User: The target is the carboxypeptidase regulatory-like domain-containing protein from Weeksellaceae.

Target sequence: MKRLLLIFVLSLFSINSYAQSLSGKVRDTLIIRKYDRVLFEIKLKKINSEKEYFSTSDMDGNFRFSNIENGDYQFTINNEFYDKNIFLIKINGDTSLNIFVKKFCQYHENKTSVCPKCKSSQKVVPIFYGLTTLDFMKKNKKKYHFADCELSYCMPNWYCKRDRLEF

Starting minibinder: MKEKLAEIFEKALKANGYKAKVKPVDEEVNGGKYLAFDVEIDGEEARAYLPVPENPEEEDLTYEVYFPDGRVINFTILKNRRQ

Predicted structure:
């Protein structure tokens, strides 16, 4: 009786302490994946250790790691069309994550109007997208750079008149 | 607030094995929606942006790091959440 109780307690303790799972879902913030089927490569690296774990998400973005140790981890999500994401996480017990990622965009949306070439905002104007009248364009020619109407998730916001550069 | 957020990012980077320096920058970004930081990570200088958190001790903190060569790496400090 005593030996069986001790073995049972040790088994429960071992399972809870050394065999954790990390699971979750990676989602694109702009598109719920009806038409963009993307596999994310995921690496889990334990800090101050040589231990690494690898997983690939399914087409719905679900991922799972089993039999991992508690500790501090660097969690990396990679896909060539997305921003590189490094998550600094602590695993203490079974953990589930909902993670949002963004497609790579070379333009620094609404963060700065400083031209990357000349390093000045003196000749920078915002870009106006969309259909408009000739009268509006003439009245606002100094205020905006008028662009074509093709909208996407990644468009420049600024135009440097000096360098003739969209950014 | 931004000095504390710089210290948090620097400590998290160091805890994850990076050589890191993080300093806040006095710059208004996107109408005040972002905080800016100068960073050095393993000898590479970069600019980082953090969306202004409402409650920094309870929110995940995502520092978007822009390197001069055009790379963008997002570093997220996850608060311990159980789902």
């Amino acid at each position: 009786m005593k030996r069986l109780l001790l073995i049972f307690v040790l088994s429960l303790f071992s399972i809870n302490s050394y065999a954790q799972s990390l699971s979750g879902k990676v989602r694109d913030t702009l598109i719920i994946r009806k038409y963009d089927r993307v596999l994310f490569e995921i690496k889990l690296k334990k800090i101050n250790s040589e231990k690494e774990y690898f997983s690939t998400s399914d087409m719905d973005g679900n991922f799972r790691f089993s039999n991992i140790e508690n500790g501090d981890y660097q969690f990396t999500i990679n896909n060539e069309f997305y921003d590189k994401n490094i998550f600094l996480i602590k695993i203490n017990g079974d953990t589930s994550l909902n993670i949002f990622v963004k497609k790579f965009c070379q333009y620094h949306e609404n963060k700065t109007s400083v031209c990357p070439k000349c390093k000045s905002s003196q000749k920078v104007v915002p870009i106006f997208y969309g259909l408009t009248t000739l009268d509006f364009m003439k009245k606002n020619k100094k205020k905006y750079h008028f662009a074509d109407c093709e909208l996407s998730y990644c468009m420049p916001n600024w135009y440097c008149k000096r360098d003739r550069l969209e950014f | 607030m931004k000095e504390k957020l710089a210290e948090i990012f620097e400590k998290a980077l160091k805890a994850n094995g990076y050589k890191a320096k993080v300093k806040p920058v006095d710059e208004e970004v996107n109408g005040g929606k972002y905080l800016a930081f100068d960073v050095e990570i393993d000898g590479e200088e970069a600019r980082a942006y953090l969306p202004v958190p409402e409650n920094p001790e309870e929110e995940d903190l995502t520092y978007e790091v822009y390197f001069p060569d055009g790379r963008v790496i997002n570093f997220t400090i996850l608060k311990n959440r159980r789902q």

Model: All structures and binding outcomes here are computational predictions, not measurements.

User: What does p.Ile73Ser do in the binder's fifth strand?

Model: Predicted affinity stays about level, so the starting sequence remains the working design. Ile73 rests against target Lys84 and Ile86, whereas the smaller serine only grazes Lys84. A new hydrogen bond from binder Asn74 to target Asp83 may offset the lost packing.

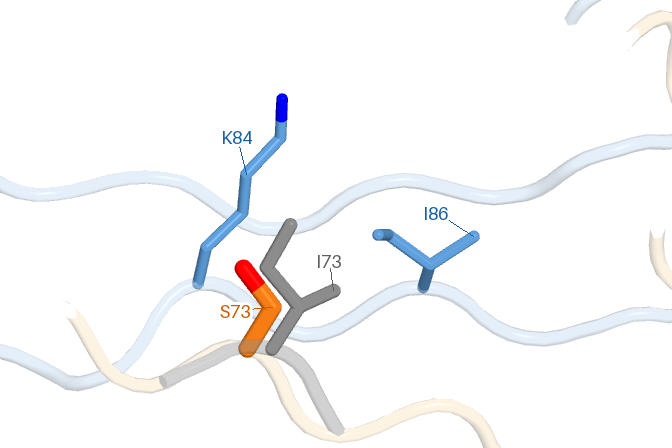
Close-up of p.Ile73Ser, with the old side chain gray, the new one orange, and target Lys84 and Ile86 blue. Only one of the repeated predictions is pictured each time, with dashes for its possible hydrogen bonds; some don't hold up in repeat predictions, and the text doesn't count them.

User: And p.Asn74Lys, next along the strand?

Model: It scores about the same and is not kept. Asn74 pairs its backbone with target Lys84 and Ile86 and hydrogen-bonds to Asn85. With lysine, the binder sits differently and meets target Tyr129, so the tie says little about lysine's fit at the original site.

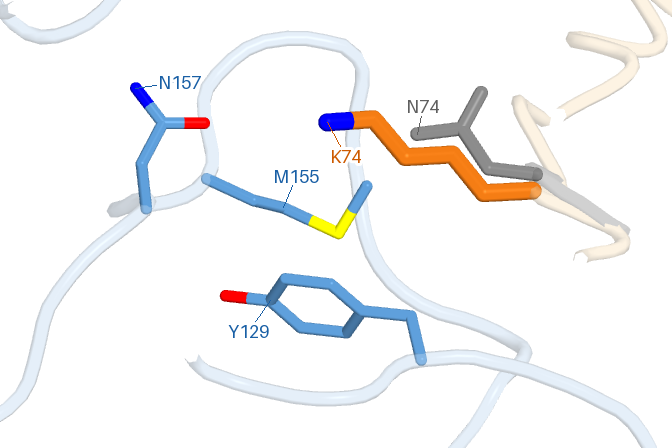
The p.Asn74Lys site near target Tyr129, Met155 and Asn157, with the old binder overlaid on the new pose.

User: How does p.Glu64Gly fare in the fourth strand?

Model: The predicted effect is negative. Glu64 forms a salt bridge with target Lys111, and the glycine variant cannot be placed reliably. Losing the charge, loosening the strand, or both could be responsible.

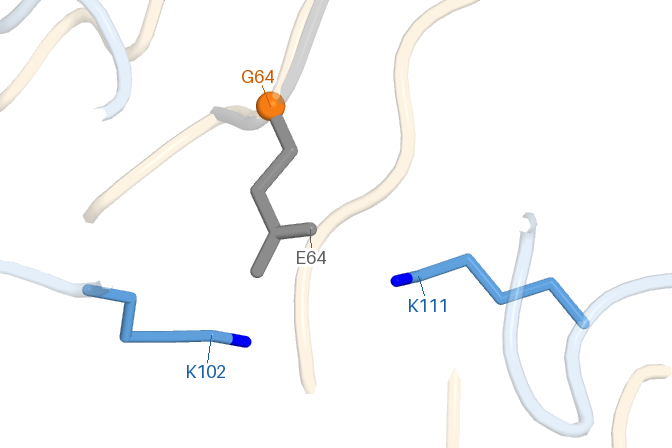
The p.Glu64Gly variant overlaid on the earlier pose, beside target Lys102 and Lys111.

User: What about p.Ile73Thr?

Model: This variant is predicted to bind more tightly and becomes the working design. Threonine keeps isoleucine's contacts with target Lys84 and Ile86, while binder Glu27 gains a hydrogen bond to target Thr112. Unlike serine, threonine retains a branched, strand-favoring shape, and its hydroxyl may suit the lysine's polar surroundings.

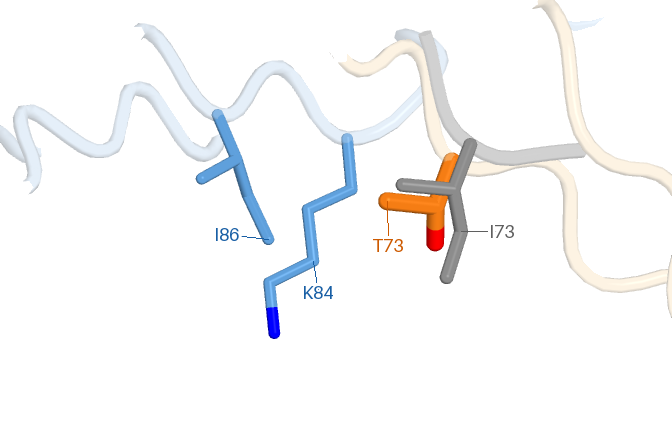
The p.Ile73Thr substitution beside target Lys84 and Ile86.

User: What happens with p.Gln83His at the binder's C-terminus?

Model: Predicted affinity falls, so glutamine stays. Gln83 lightly brushes target Asp94, Thr95 and Ser96, while histidine settles against Asp94. These contacts do not explain the decline.

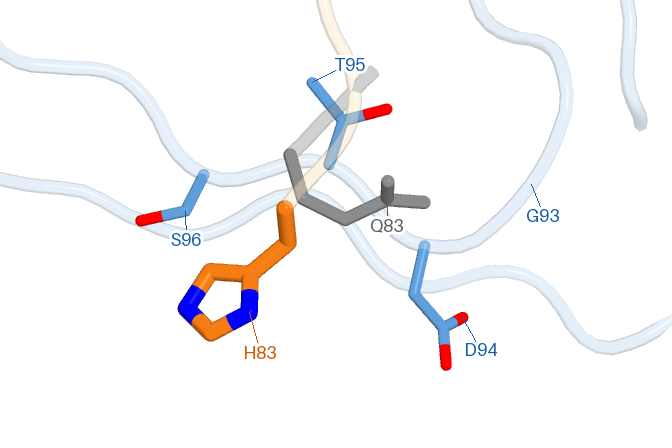
The p.Gln83His substitution with target Gly93, Asp94, Thr95 and Ser96.

User: And p.Thr76Pro in the fifth strand?

Model: The modelled interaction gets weaker. Thr76 makes backbone hydrogen bonds with target Ile86 and Leu88 and lies against Phe87. Proline lacks the amide hydrogen used in strand pairing, which may be why the binder shifts. Pro76 instead contacts target Phe128 and Tyr144, with a backbone hydrogen bond to the latter.

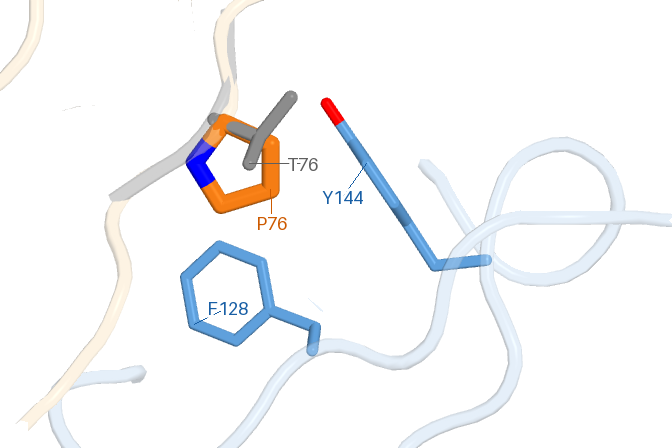
The p.Thr76Pro site near target Phe128 and Tyr144, with the old binder overlaid on the new pose.

User: What does p.Tyr34Val do in the second strand?

Model: It scores far below the working design. Tyr34 leans against target Lys111, and with valine no dependable binding arrangement emerges. An aromatic ring can cover a lysine's long hydrocarbon stem, which valine is probably too short to reach.

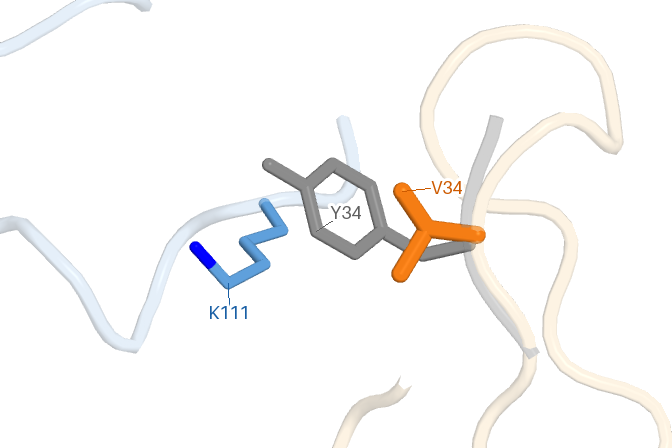
The p.Tyr34Val variant overlaid on the earlier pose, beside target Lys111.

User: How about p.Tyr49Ala in the third strand?

Model: Predicted affinity falls sharply. Tyr49 also contacts target Lys111, and the alanine variant's placement is uncertain. In this sequence background, the ring appears to help seat that lysine.

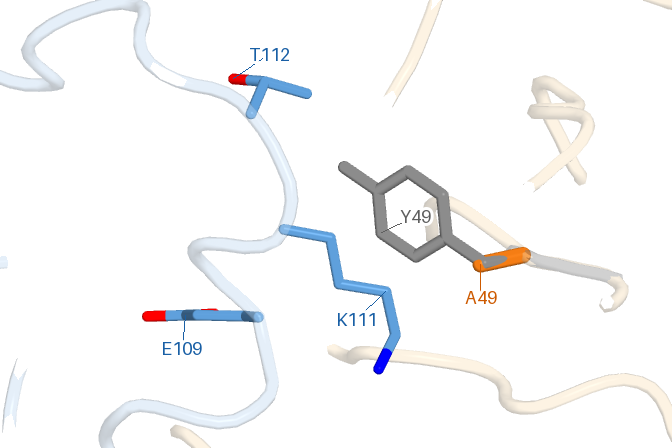
The p.Tyr49Ala variant overlaid on the earlier pose, near target Glu109, Lys111 and Thr112.

User: What comes of p.Thr76Tyr?

Model: The predicted effect is strongly negative. Threonine's pairing with target Ile86 and Leu88 gives way to an unreliable model of the complex. Tyrosine can still form backbone hydrogen bonds, so the trouble may be its bulk beside target Phe87.

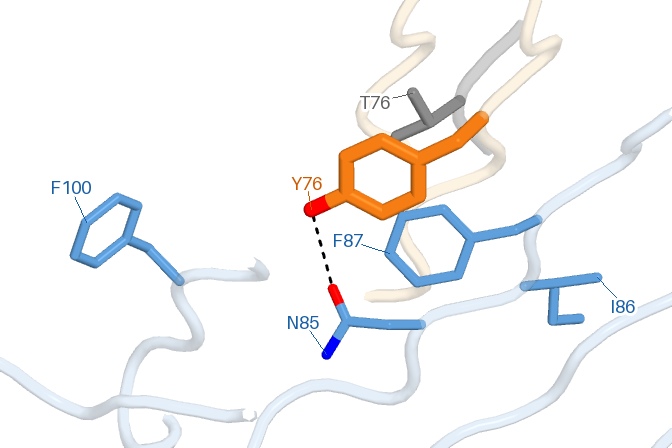
The p.Thr76Tyr substitution with target Asn85, Ile86, Phe87 and Phe100.

User: What if p.Gly70Tyr, p.Asn74His and p.Leu78Tyr come together?

Model: The variant is predicted to bind far more weakly. In the working design, Gly70 skims target Phe104, Asn74 pairs with the target strand, and Leu78 nestles against target Phe87, Ile89 and Leu97. The variant has no trustworthy placement. Larger rings may crowd this edge, but no single substitution can be blamed.

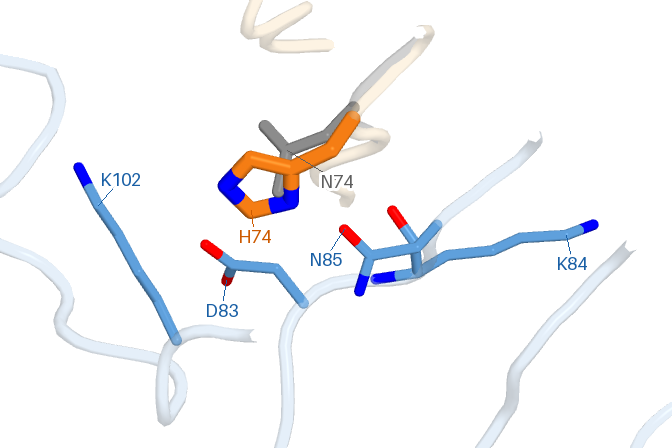
The p.Asn74His site overlaid on the earlier pose, near target Asp83, Lys84, Asn85 and Lys102.

User: And p.Asn16Tyr with p.Val72Asp and p.Gln83His?

Model: The modelled interaction gets much weaker, and the binder's position becomes uncertain. Beforehand, Asn16 in its first helix touches target Ile47 and Leu88, while binder Val72 contacts target Asp83 and Phe104 and pairs with Lys84's backbone. An aspartate there could repel Asp83. However, p.Gln83His is already unfavorable alone, and the other contributions cannot be separated.

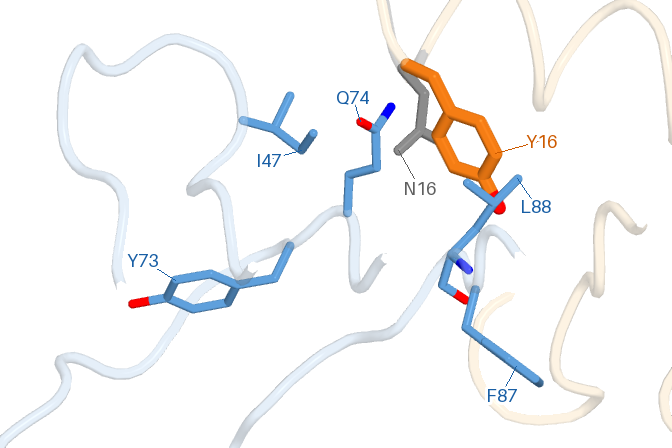
The p.Asn16Tyr site overlaid on the earlier pose, near target Ile47, Tyr73, Gln74, Phe87 and Leu88.

User: What does p.Glu64Trp do?

Model: It scores far below the working design, where Glu64 forms salt bridges with target Lys102 and Lys111. Tryptophan yields no convincing complex, plausibly because it removes the charge while pushing a large ring between those lysines.

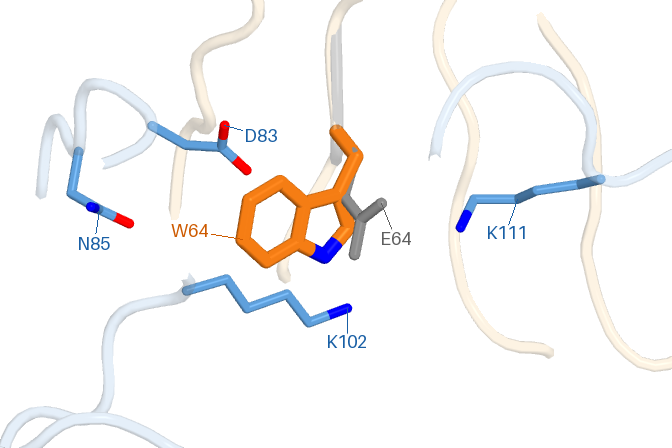
The p.Glu64Trp variant overlaid on the earlier pose, near target Asp83, Asn85, Lys102 and Lys111.

User: How does p.Asn74Glu compare?

Model: Predicted affinity falls steeply. Asn74 hydrogen-bonds with target Lys84, Asn85 and Ile86, whereas the glutamate variant cannot be positioned with confidence. Its longer, charged side chain may fit poorly against target Asn85 or repel nearby Asp83.

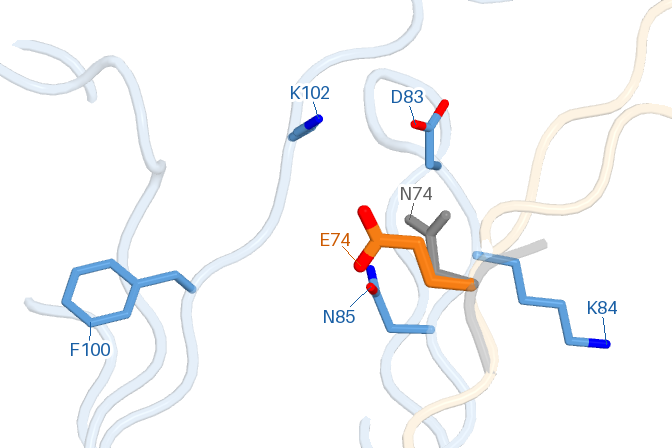
The p.Asn74Glu variant overlaid on the earlier pose, near target Asp83, Lys84, Asn85, Phe100 and Lys102.

User: What about p.Arg82Leu in the binder's tail?

Model: The predicted effect is positive, making this the working design. Arg82 only grazes target Asn92, and leucine has no steady target contact, so the benefit looks indirect. Binder Asn80 now touches target Lys90 and hydrogen-bonds to its backbone, and binder Arg81 meets target Asp72, although binder Leu78 loses target Phe87. The tail may be settling differently.

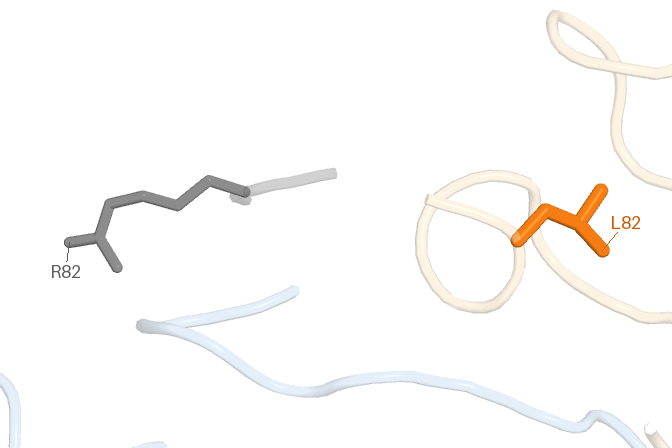
The p.Arg82Leu site, with the old binder overlaid on the new pose and no target residue close enough to draw.

User: What happens with p.Ala15Lys, p.Asn16Leu and p.Arg81Phe?

Model: Predicted affinity rises, and all three enter the working design. In the helix, Ala15 scarcely reaches target Ile47, while lysine lies against it and forms a salt bridge with target Asp72. Leu16 contacts target Gln74, Ile86 and Leu88, where asparagine meets Ile47 and Leu88.

In the tail, Phe81 gives up arginine's salt bridge to target Asp72 and hydrogen bonds to the Tyr73 and Ile89 backbones, and sits against Ile47, Asp72, Leu88 and Ile89. Binder Tyr18 and Asn80 also lose their bonds to target Gln74 and Lys90, respectively. Better nonpolar coverage, with Lys15 taking over the salt bridge, may outweigh these losses, but the credit belongs to the group.

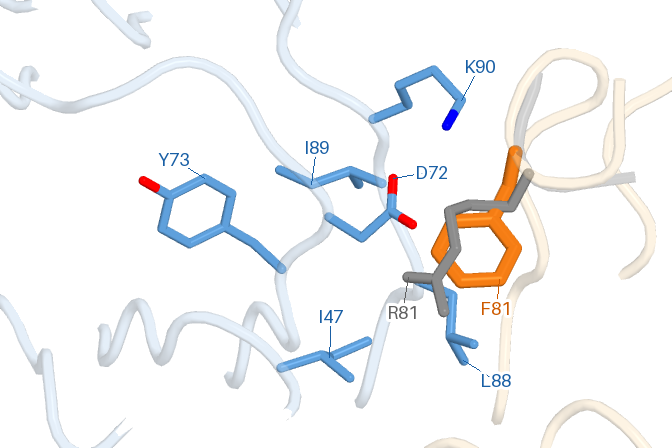
The p.Arg81Phe substitution with target Ile47, Asp72, Tyr73, Leu88, Ile89 and Lys90.

User: And p.Ala12Thr, p.Glu27Tyr and p.Arg71Met together?

Model: The predicted effect is neutral, so none is kept. Thr12 sits more snugly against target Leu88 than alanine does. Tyr27 trades glutamate's hydrogen bond to target Thr112 for contact with Val114, and Met71, like arginine, only brushes target Phe104. Binder Asn30 gains packing against target Lys111 while binder Leu16 loses target Ile86, so the changes may cancel.

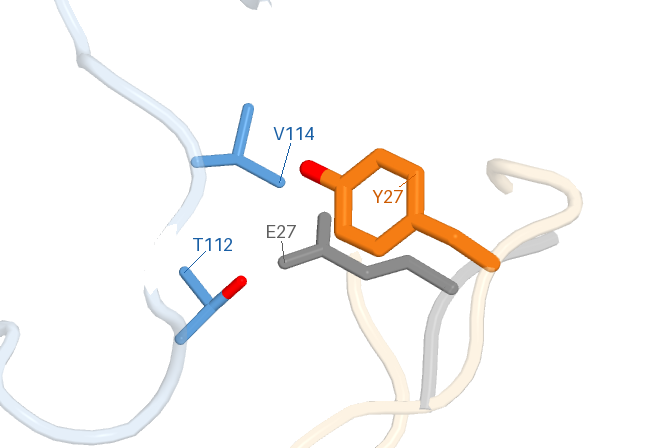
The p.Glu27Tyr substitution with target Thr112 and Val114.

User: What about combining p.Tyr49Ala, p.Glu64Tyr and p.Leu78Phe?

Model: The variant scores about level with the working design, which stays unchanged. Ala49 and Tyr64 contact target Asn110, replacing Tyr49's contact with target Lys111 and Glu64's salt bridges. Binder Val29, Tyr34 and Tyr66 also engage that asparagine. Phe78 keeps leucine's contacts with target Leu88 and Ile89 and adds Phe87 and Leu97, while binder Lys15 loses its salt bridge and Leu16 its contact with target Ile86.

Since p.Tyr49Ala alone is strongly unfavorable in an earlier background, the rearranged contacts or the intervening substitutions may compensate for it.

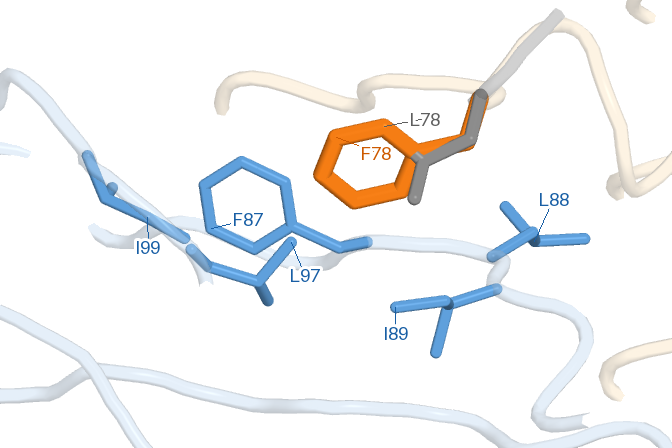
The p.Leu78Phe substitution with target Phe87, Leu88, Ile89, Leu97 and Ile99.

User: Which design ranks highest overall?

Model: The one carrying p.Ala15Lys, p.Asn16Leu, p.Ile73Thr, p.Arg81Phe and p.Arg82Leu scores far above the start and has a confidently predicted interface.

Its sequence: MKEKLAEIFEKALKKLGYKAKVKPVDEEVNGGKYLAFDVEIDGEEARAYLPVPENPEEEDLTYEVYFPDGRVTNFTILKNFLQ

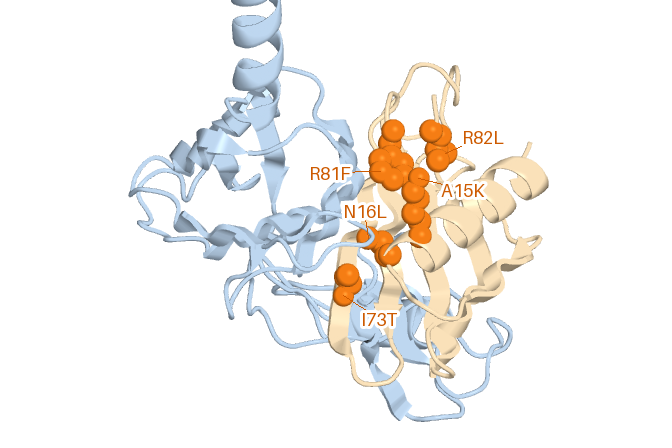
The whole final complex, with the target pale blue, the binder pale orange and side chains that differ from the start as orange spheres.

User: What does this target want from a binder?

Model: The predictions favor backbone pairing of binder Val72, Asn74, Thr76 and Leu78 with target Lys84, Ile86 and Leu88. Compact side chains suit the strand, particularly threonine at 73 and 76 and asparagine at 74.

Around target Lys111, they favor binder tyrosines at 34 and 49 and glutamate at 64, which also reaches target Lys102. Near target Ile47 and Leu88, they favor nonpolar Leu16 and Phe81 on the binder, together with Lys15 to pair with target Asp72. Leucine at binder position 82 seems to help indirectly.

As single substitutions in the binder, the predictions argue against proline or tyrosine at 76, glutamate at 74, glycine or tryptophan at 64, histidine at 83, and small replacements for Tyr34 or Tyr49. Losing Tyr49 and Glu64 is tolerated only in a combination where the modelled contacts regroup around target Asn110.